**Design review: a three-helix minibinder against a ribbon-helix-helix antitoxin from Ruminococcus**

The target is the antitoxin component of a toxin-antitoxin system, a ribbon-helix-helix domain protein from Ruminococcus. Antitoxins of this kind typically neutralize a partner toxin, and many also bind DNA.

Target sequence: MRSKEEKKSITKSIKLSPLQVQQIEEKAKEKNLTFSSYMVDCAVHGNNSITPQMAVRMQELVNMVLEIADSIDSAEYIRKEELRQKAHDLDGLFTSVSPQEKYENLEQKMGLFVEGGLDLWESLK

The binder is a minibinder of 64 residues.

Starting binder sequence: NKRERYILFSALSIIASYFYGEYDSDDDFIDAIDEFREKVKNDDDEELKKLTKYFLRKYEKYRR

Co-folded model of the target and the binder:
Amino acid sequence: MRSKEEKKSITKSIKLSPLQVQQIEEKAKEKNLTFSSYMVDCAVHGNNSITPQMAVRMQELVNMVLEIADSIDSAEYIRKEELRQKAHDLDGLFTSVSPQEKYENLEQKMGLFVEGGLDLWESLK
Amino acid sequence: NKRERYILFSALSIIASYFYGEYDSDDDFIDAIDEFREKVKNDDDEELKKLTKYFLRKYEKYRR
């Protein structure tokens, strides 16, 4: 049974073009979902696949973070090494063509990388 | 040095912003990365400082 916060109790209306309706109906049908369920699923969970261009840009940011962290003399070696390991864990995810399930794993691993980087940044005080 | 700290924090903040859903599209995120990289490439310390202050203010409300 869903919690009170999870029950659907609010209605919102949107206007769509005929082309938008057709495209959404086709995609919802492929997933065996109603129109509204498909739209809510996409909006709440997002497009959970990463395009190749996206993966490259994220990888470039991760590499920039590693280079800067490595260049900071006052940063502890163990924190730098932990950050390198977290970035290594991400490498396979950036180079794979796997679908949406990989996105959840990417989000988790990237969250760990960001946390490690922020911890390192705060330790520089 | 402070430039390195600005770059480190801002890069991490851009990544976090993507997963917090702060960008309307993937193209907006890519644009933000490209703009950030240009600031770093051009050694634009004042813009990097402004970006760091922006993210510090933005994420102050999420810290506990």

The site on the target is a largely greasy surface built from two helical stretches. One runs from Q53 to S71 and offers M54, M58, L61, V62, M64, V65 and I68. The other runs from Y103 to L124 and offers L106, M110, F113, V114, L118 and W121. Charged residues sit among them: R57, E60, E107, E122 and, in a loop at the chain's end, K125. A further loop, N47 to T51, borders the site.

The binder's helix 1 supplies most of the contact, through residues such as I7, L8, F9, L12, I15 and F19. Helix 2 adds F29, I30, I33 and F36, plus D34 and R37, which form salt bridges with the target's R57 and E60. Helix 3 contributes little beyond L56 and R63. Poses and verdicts alike are computed by a structure prediction model; no assay stands behind them. Each round is judged against the parent, the best design so far.

1. The first substitution is D26N, at the start of the binder's helix 2. It is strongly disfavored by the calculation, and the parent stays unchanged. In the parent, D26 rests against the target's M54. With N26 the model no longer settles on a reliable placement, so there are no new contacts to compare. Losing one negative charge does not obviously account for so large a drop, and the contacts leave it unexplained.

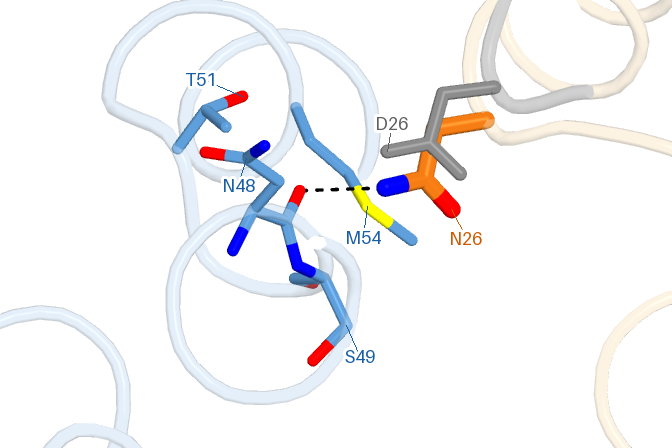
Close-up of D26N near the target's N48, S49, T51 and M54, with the old side chain in gray, the new one in orange and the target's residues in blue. These views use one predicted model apiece and draw its polar contacts as dashes; the text counts only contacts that most of the models share.

2. Next comes I15L, in the middle of helix 1. Predicted binding is stronger, and L15 is carried forward. I15 touches the target's L61, M110 and V114; L15 keeps L61 and M110, gives up V114, and reaches V62 and F113. Nearby, A16 picks up V114 and F19 picks up L106, while R5 loses a side-chain hydrogen bond to the backbone of L124. The two side chains are equally greasy, so the gain probably comes from leucine's different shape.

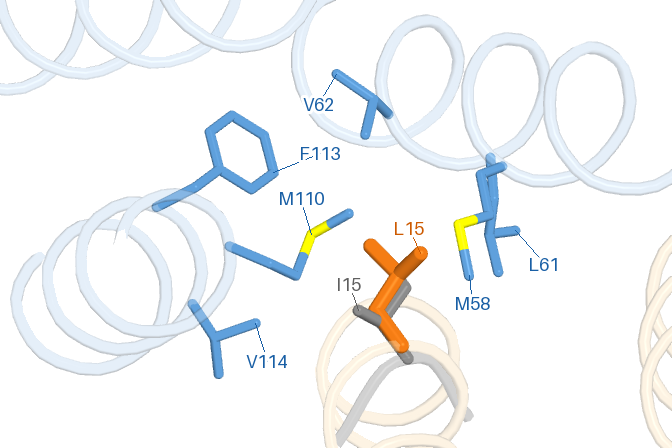
Close-up of I15L with the target's M58, L61, V62, M110, F113 and V114.

3. R5I changes the first turn of helix 1. It is a far poorer predicted binder, so R5 stays. In the parent, R5 lies along L124 and K125, and its backbone hydrogen-bonds to W121. With I5 the model finds no dependable pose, so the fate of those contacts is unknown. Isoleucine is shorter than arginine and may cover this end of the target less well.

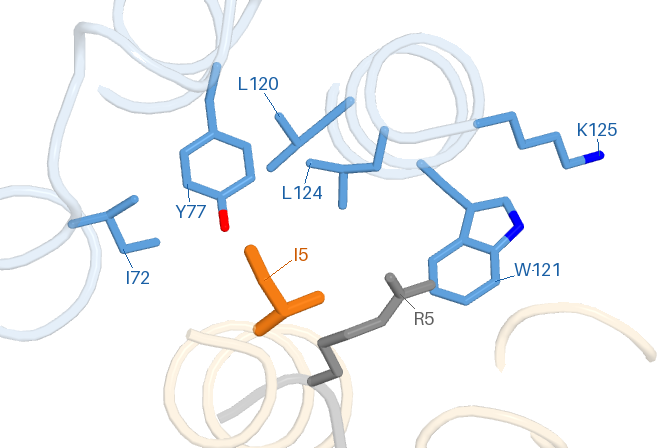
Close-up of R5I with the target's I72, Y77, L120, W121, L124 and K125.

4. This round pairs R5M with D26N. Together they are predicted to strengthen binding, and both enter the parent. M5 keeps the backbone hydrogen bond to W121 and the contacts with L124 and K125, and its side chain now also meets W121. N26 still touches M54 and gains a hydrogen bond to N47. A long, flexible, uncharged side chain plausibly suits the greasy surface around W121. No variant separates the pair on this parent, so the credit is shared.

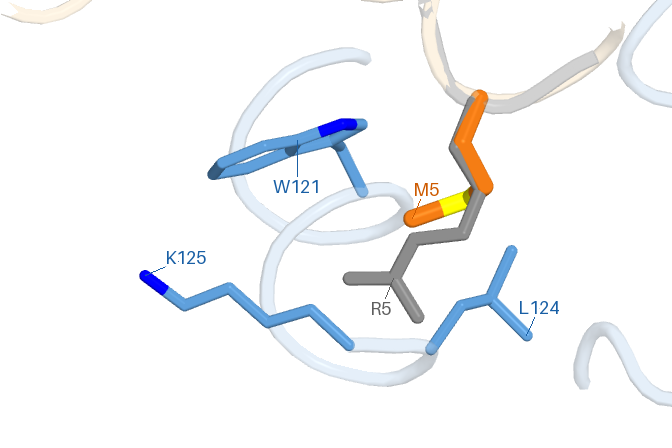
Close-up of R5M with the target's W121, L124 and K125.

5. F9K places a charge on helix 1, facing the target's second helical stretch. Predicted binding is much weaker, and F9 is kept. F9 lies against L118 and W121; K9 holds only W121. L8 gains I68 and Y59 gains V114, but E4 loses I72 and M5 loses K125. The likely reason is that a charged amine is a poor replacement for an aromatic ring on a greasy surface.

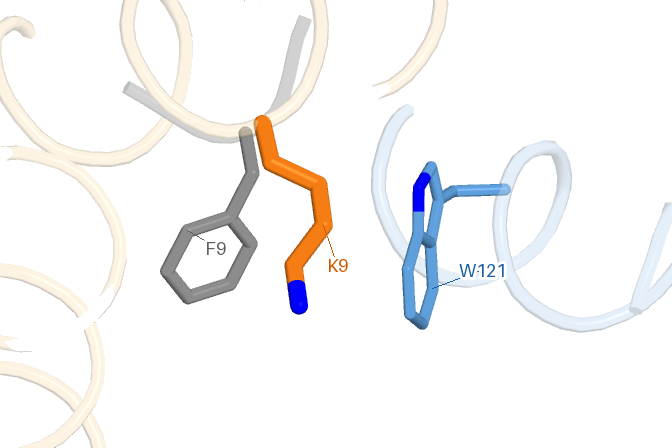
Close-up of F9K beside the target's W121, with the old binder laid onto the new pose.

6. F19Y, near the end of helix 1, is tried with F29Y in helix 2. The pair is a poorer predicted binder, and the parent stands. F19 touches M58, Y103, L106, E107 and M110, whereas Y19 keeps only E107 and M110. Y29 retains both of its partners, M54 and M58. The lost contacts point toward position 19, where an added hydroxyl may fit poorly among greasy neighbors, but the two changes are not tested apart.

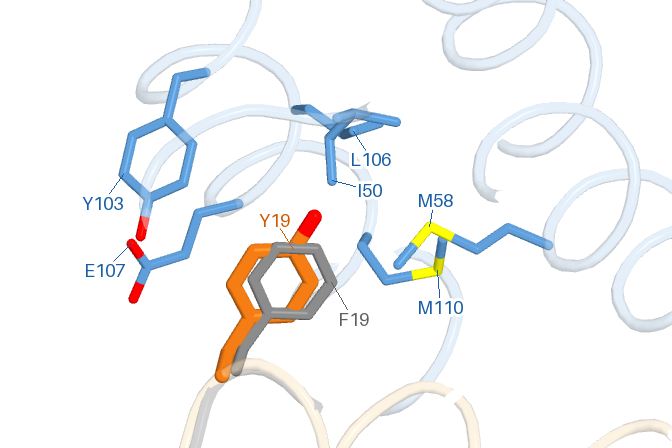
Close-up of F19Y with the target's I50, M58, Y103, L106, E107 and M110.

7. F36L trims an aromatic residue in helix 2. It is predicted to weaken binding, so F36 remains. F36 spans L61 and M64, while L36 reaches only M64. Contacts from helix 1 thin out too: L15 loses M58 and V62, and A16 loses V114. The smaller side chain probably fills less of the space beside L61.

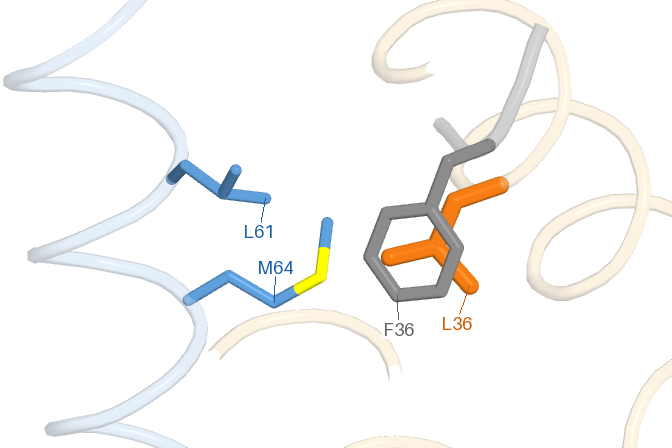
Close-up of F36L with the target's L61 and M64.

8. F9K returns, now joined to F36L. The combination is heavily disfavored by the calculation, and neither change is kept. K9 this time touches both L118 and W121, just as F9 does, so lost contact cannot be the whole problem at position 9; the charge itself is a likelier cause. L36 again misses L61.

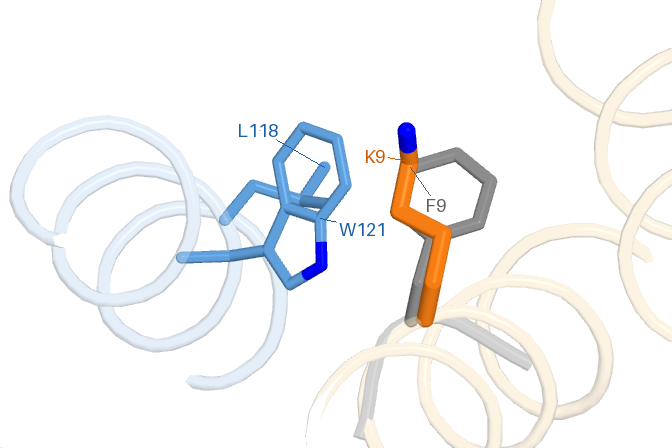
Close-up of F9K with the target's L118 and W121.

9. I30L swaps one greasy residue for another of equal size in helix 2. Predicted binding is essentially unchanged, and the parent keeps I30. Both side chains meet Q53, M54 and R57, and L8 gains I68. The matched contacts and similar chemistry fit the flat result.

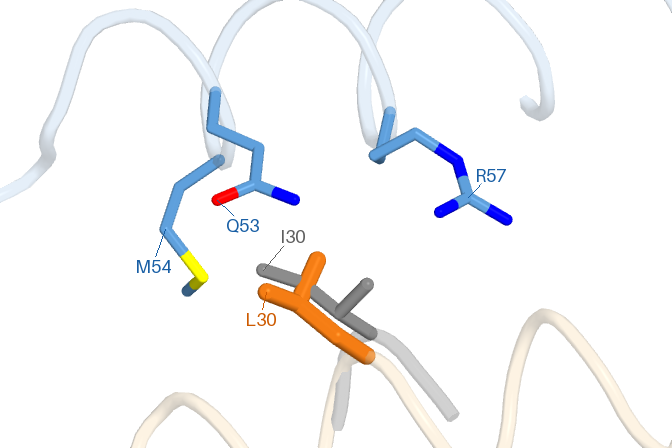
Close-up of I30L with the target's Q53, M54 and R57.

10. Here F9K is combined with Y23F, in the loop between helices 1 and 2. The pair is predicted to diminish binding severely, and the parent is retained. K9 again loses L118 and keeps W121. Position 23 has no steady contact with the target before or after, so the charge at position 9 is the more plausible culprit, especially as F9K alone also falls far.

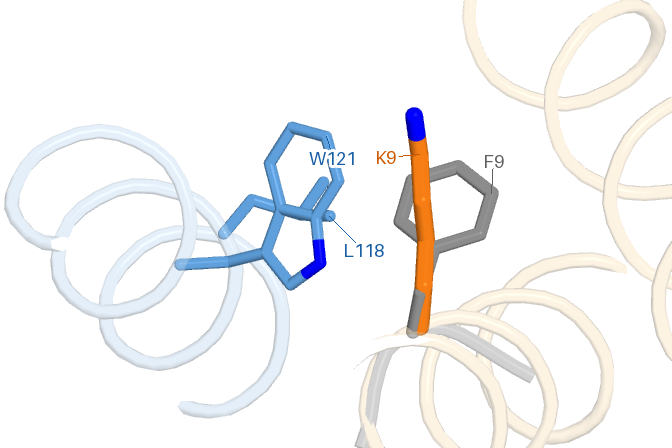
Close-up of F9K with the target's L118 and W121.

11. I30F tries an aromatic ring at position 30. The calculation sees no real difference, and I30 stays. F30 meets the same Q53, M54 and R57, while L15 loses V62 and Y18 loses I50. This position, perhaps because it is less tightly enclosed, seems to accept greasy side chains of differing size.

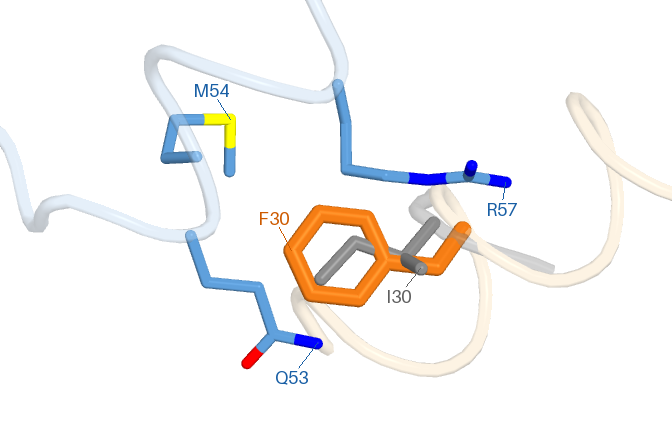
Close-up of I30F with the target's Q53, M54 and R57.

12. I33A in helix 2 comes with R57K in the binder's own helix 3. As a predicted binder the pair is level with the parent, which is not replaced. I33 touches the target's R57 and L61; A33 keeps only R57. F29 gains both of those residues, which may offset the loss, although L15 drops V62 and A16 drops V114. The binder's residue 57 has no steady target contact in either form.

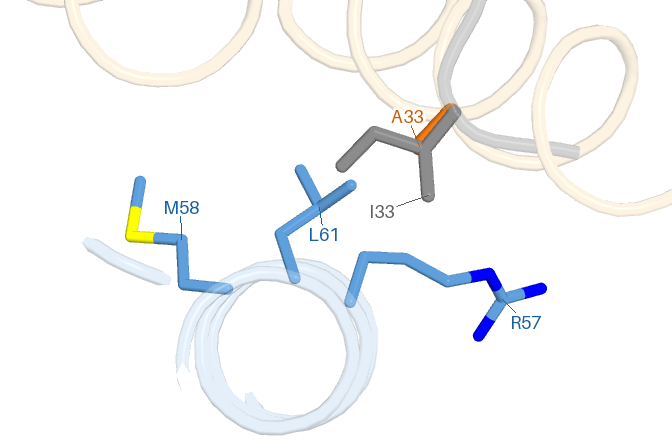
Close-up of I33A with the target's R57, M58 and L61.

13. F9R tests the other long, positively charged side chain at position 9. It is a poorer predicted binder, and F9 holds its place. R9 still lies against L118 and W121, so the contact list does not show the loss. As with lysine, a charge where a greasy ring sat is the probable cause.

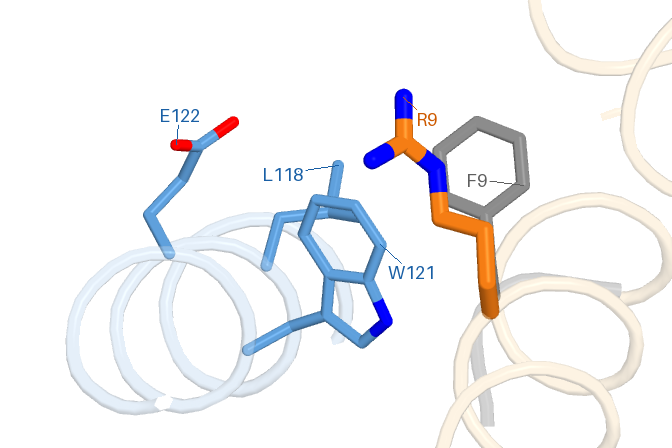
Close-up of F9R with the target's L118, W121 and E122, with the old binder laid onto the new pose.

14. I7F enlarges a side chain near the start of helix 1. Predicted binding is far weaker, and I7 is kept. I7 touches M64 and I68, but F7 holds only I68. R37 and V40 move onto M64, while E4 loses its hydrogen bond to S71, L12 loses F113 and L15 loses M58. The bulkier ring probably disturbs the fit around it.

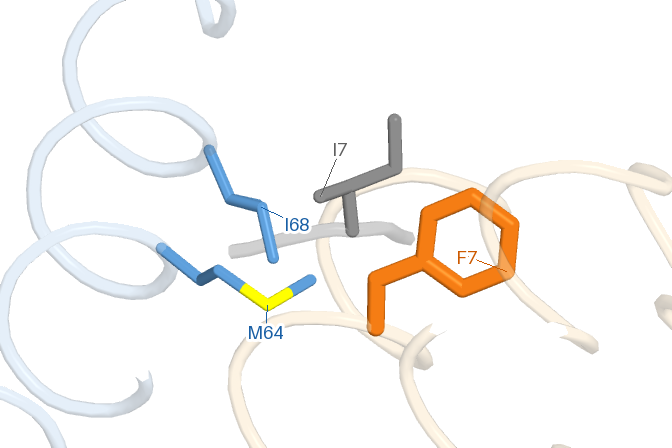
Close-up of I7F with the target's M64 and I68.

15. I7E and F9K put opposite charges on helix 1. Together they are strongly disfavored by the calculation, and the parent is unchanged. E7 loses M64 and K9 loses L118; E4 also gives up S71, and L15 gives up M58. Two charges replacing greasy side chains fit the poor result, though E7's own share is not isolated.

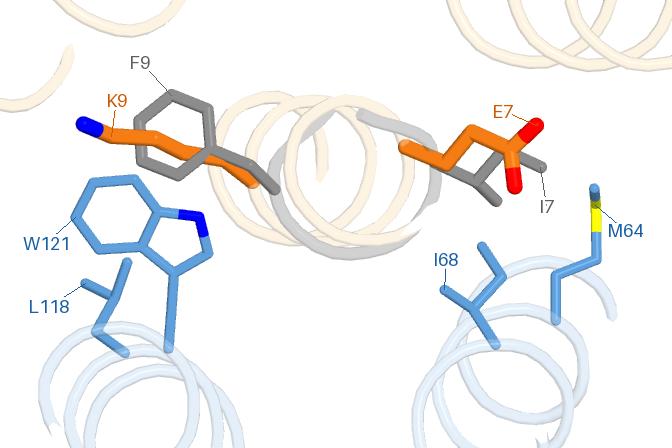
Close-up of I7E and F9K with the target's M64, I68, L118 and W121.

16. F9K is next paired with R37L, in helix 2. Predicted binding is weaker, and both original residues stay. K9 loses L118 and now sits near the like-charged K125. R37 has a salt bridge with E60 but lies close to the like-charged R57; L37 trades these for M64. Since F9K alone falls further, this round does not show that R37L is harmful.

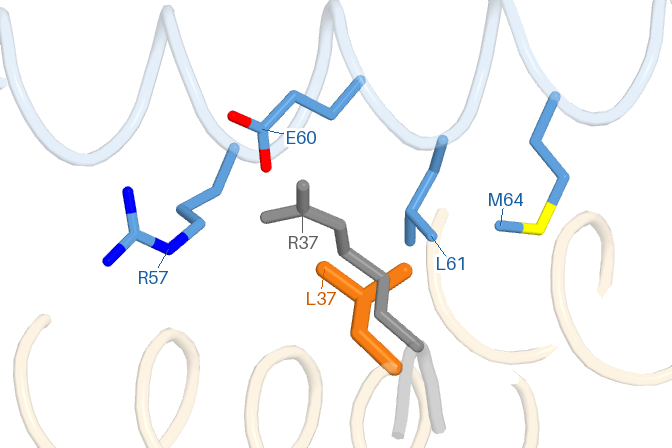
Close-up of R37L with the target's R57, E60, L61 and M64.

17. A11I adds bulk in the middle of helix 1. It is a far poorer predicted binder, so A11 remains. A11 touches only L61, while I11 adds M64 and V65. Yet I7 loses M64, L15 loses V62 and Y18 loses Y103. The larger side chain probably crowds its neighbors, gaining contacts locally at the expense of others.

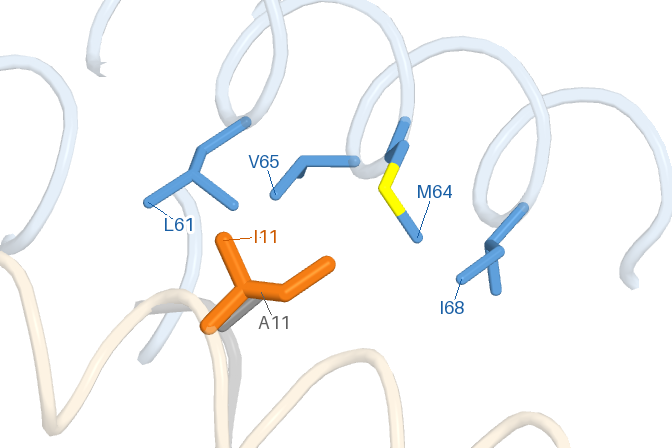
Close-up of A11I with the target's L61, M64, V65 and I68.

The best design overall is therefore the parent left by round 4, carrying I15L, R5M and D26N. It is predicted to bind far more strongly than the starting design.

Final binder sequence: NKREMYILFSALSILASYFYGEYDSNDDFIDAIDEFREKVKNDDDEELKKLTKYFLRKYEKYRR

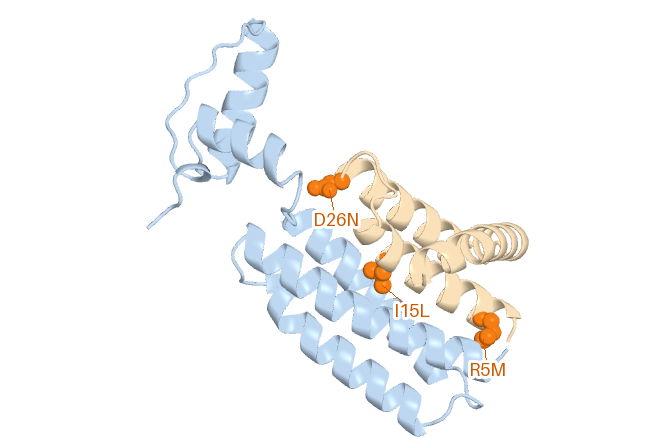
The whole final complex, with the target in pale blue, the binder in pale orange, and the side chains that differ from the start shown as orange spheres.

What this target wants, according to the predictions, is a greasy helix 1 shaped closely to its two helical stretches. Position 9 calls for an aromatic residue against L118 and W121: lysine and arginine are disfavored there even when they keep those contacts. Position 7 favors isoleucine over phenylalanine, and position 11 favors small alanine over isoleucine. At position 15, leucine is preferred to isoleucine. Phenylalanine at 19 looks valuable, though its change to tyrosine was tested only alongside F29Y.

In helix 2, phenylalanine at 36 is favored over leucine for covering L61 and M64. Position 30 is tolerant, with isoleucine, leucine and phenylalanine performing alike, and alanine at 33 costs nothing visible when paired with R57K. At the edges, methionine at 5 and asparagine at 26 are favored together. Isoleucine at 5 fares badly, and so does N26 alone in the starting design, so N26 may depend on its surroundings.

The predictions advise against placing charge opposite L118 and W121, and against adding bulk at positions 7 and 11. They also caution that a new contact is not a gain if its neighbors lose theirs.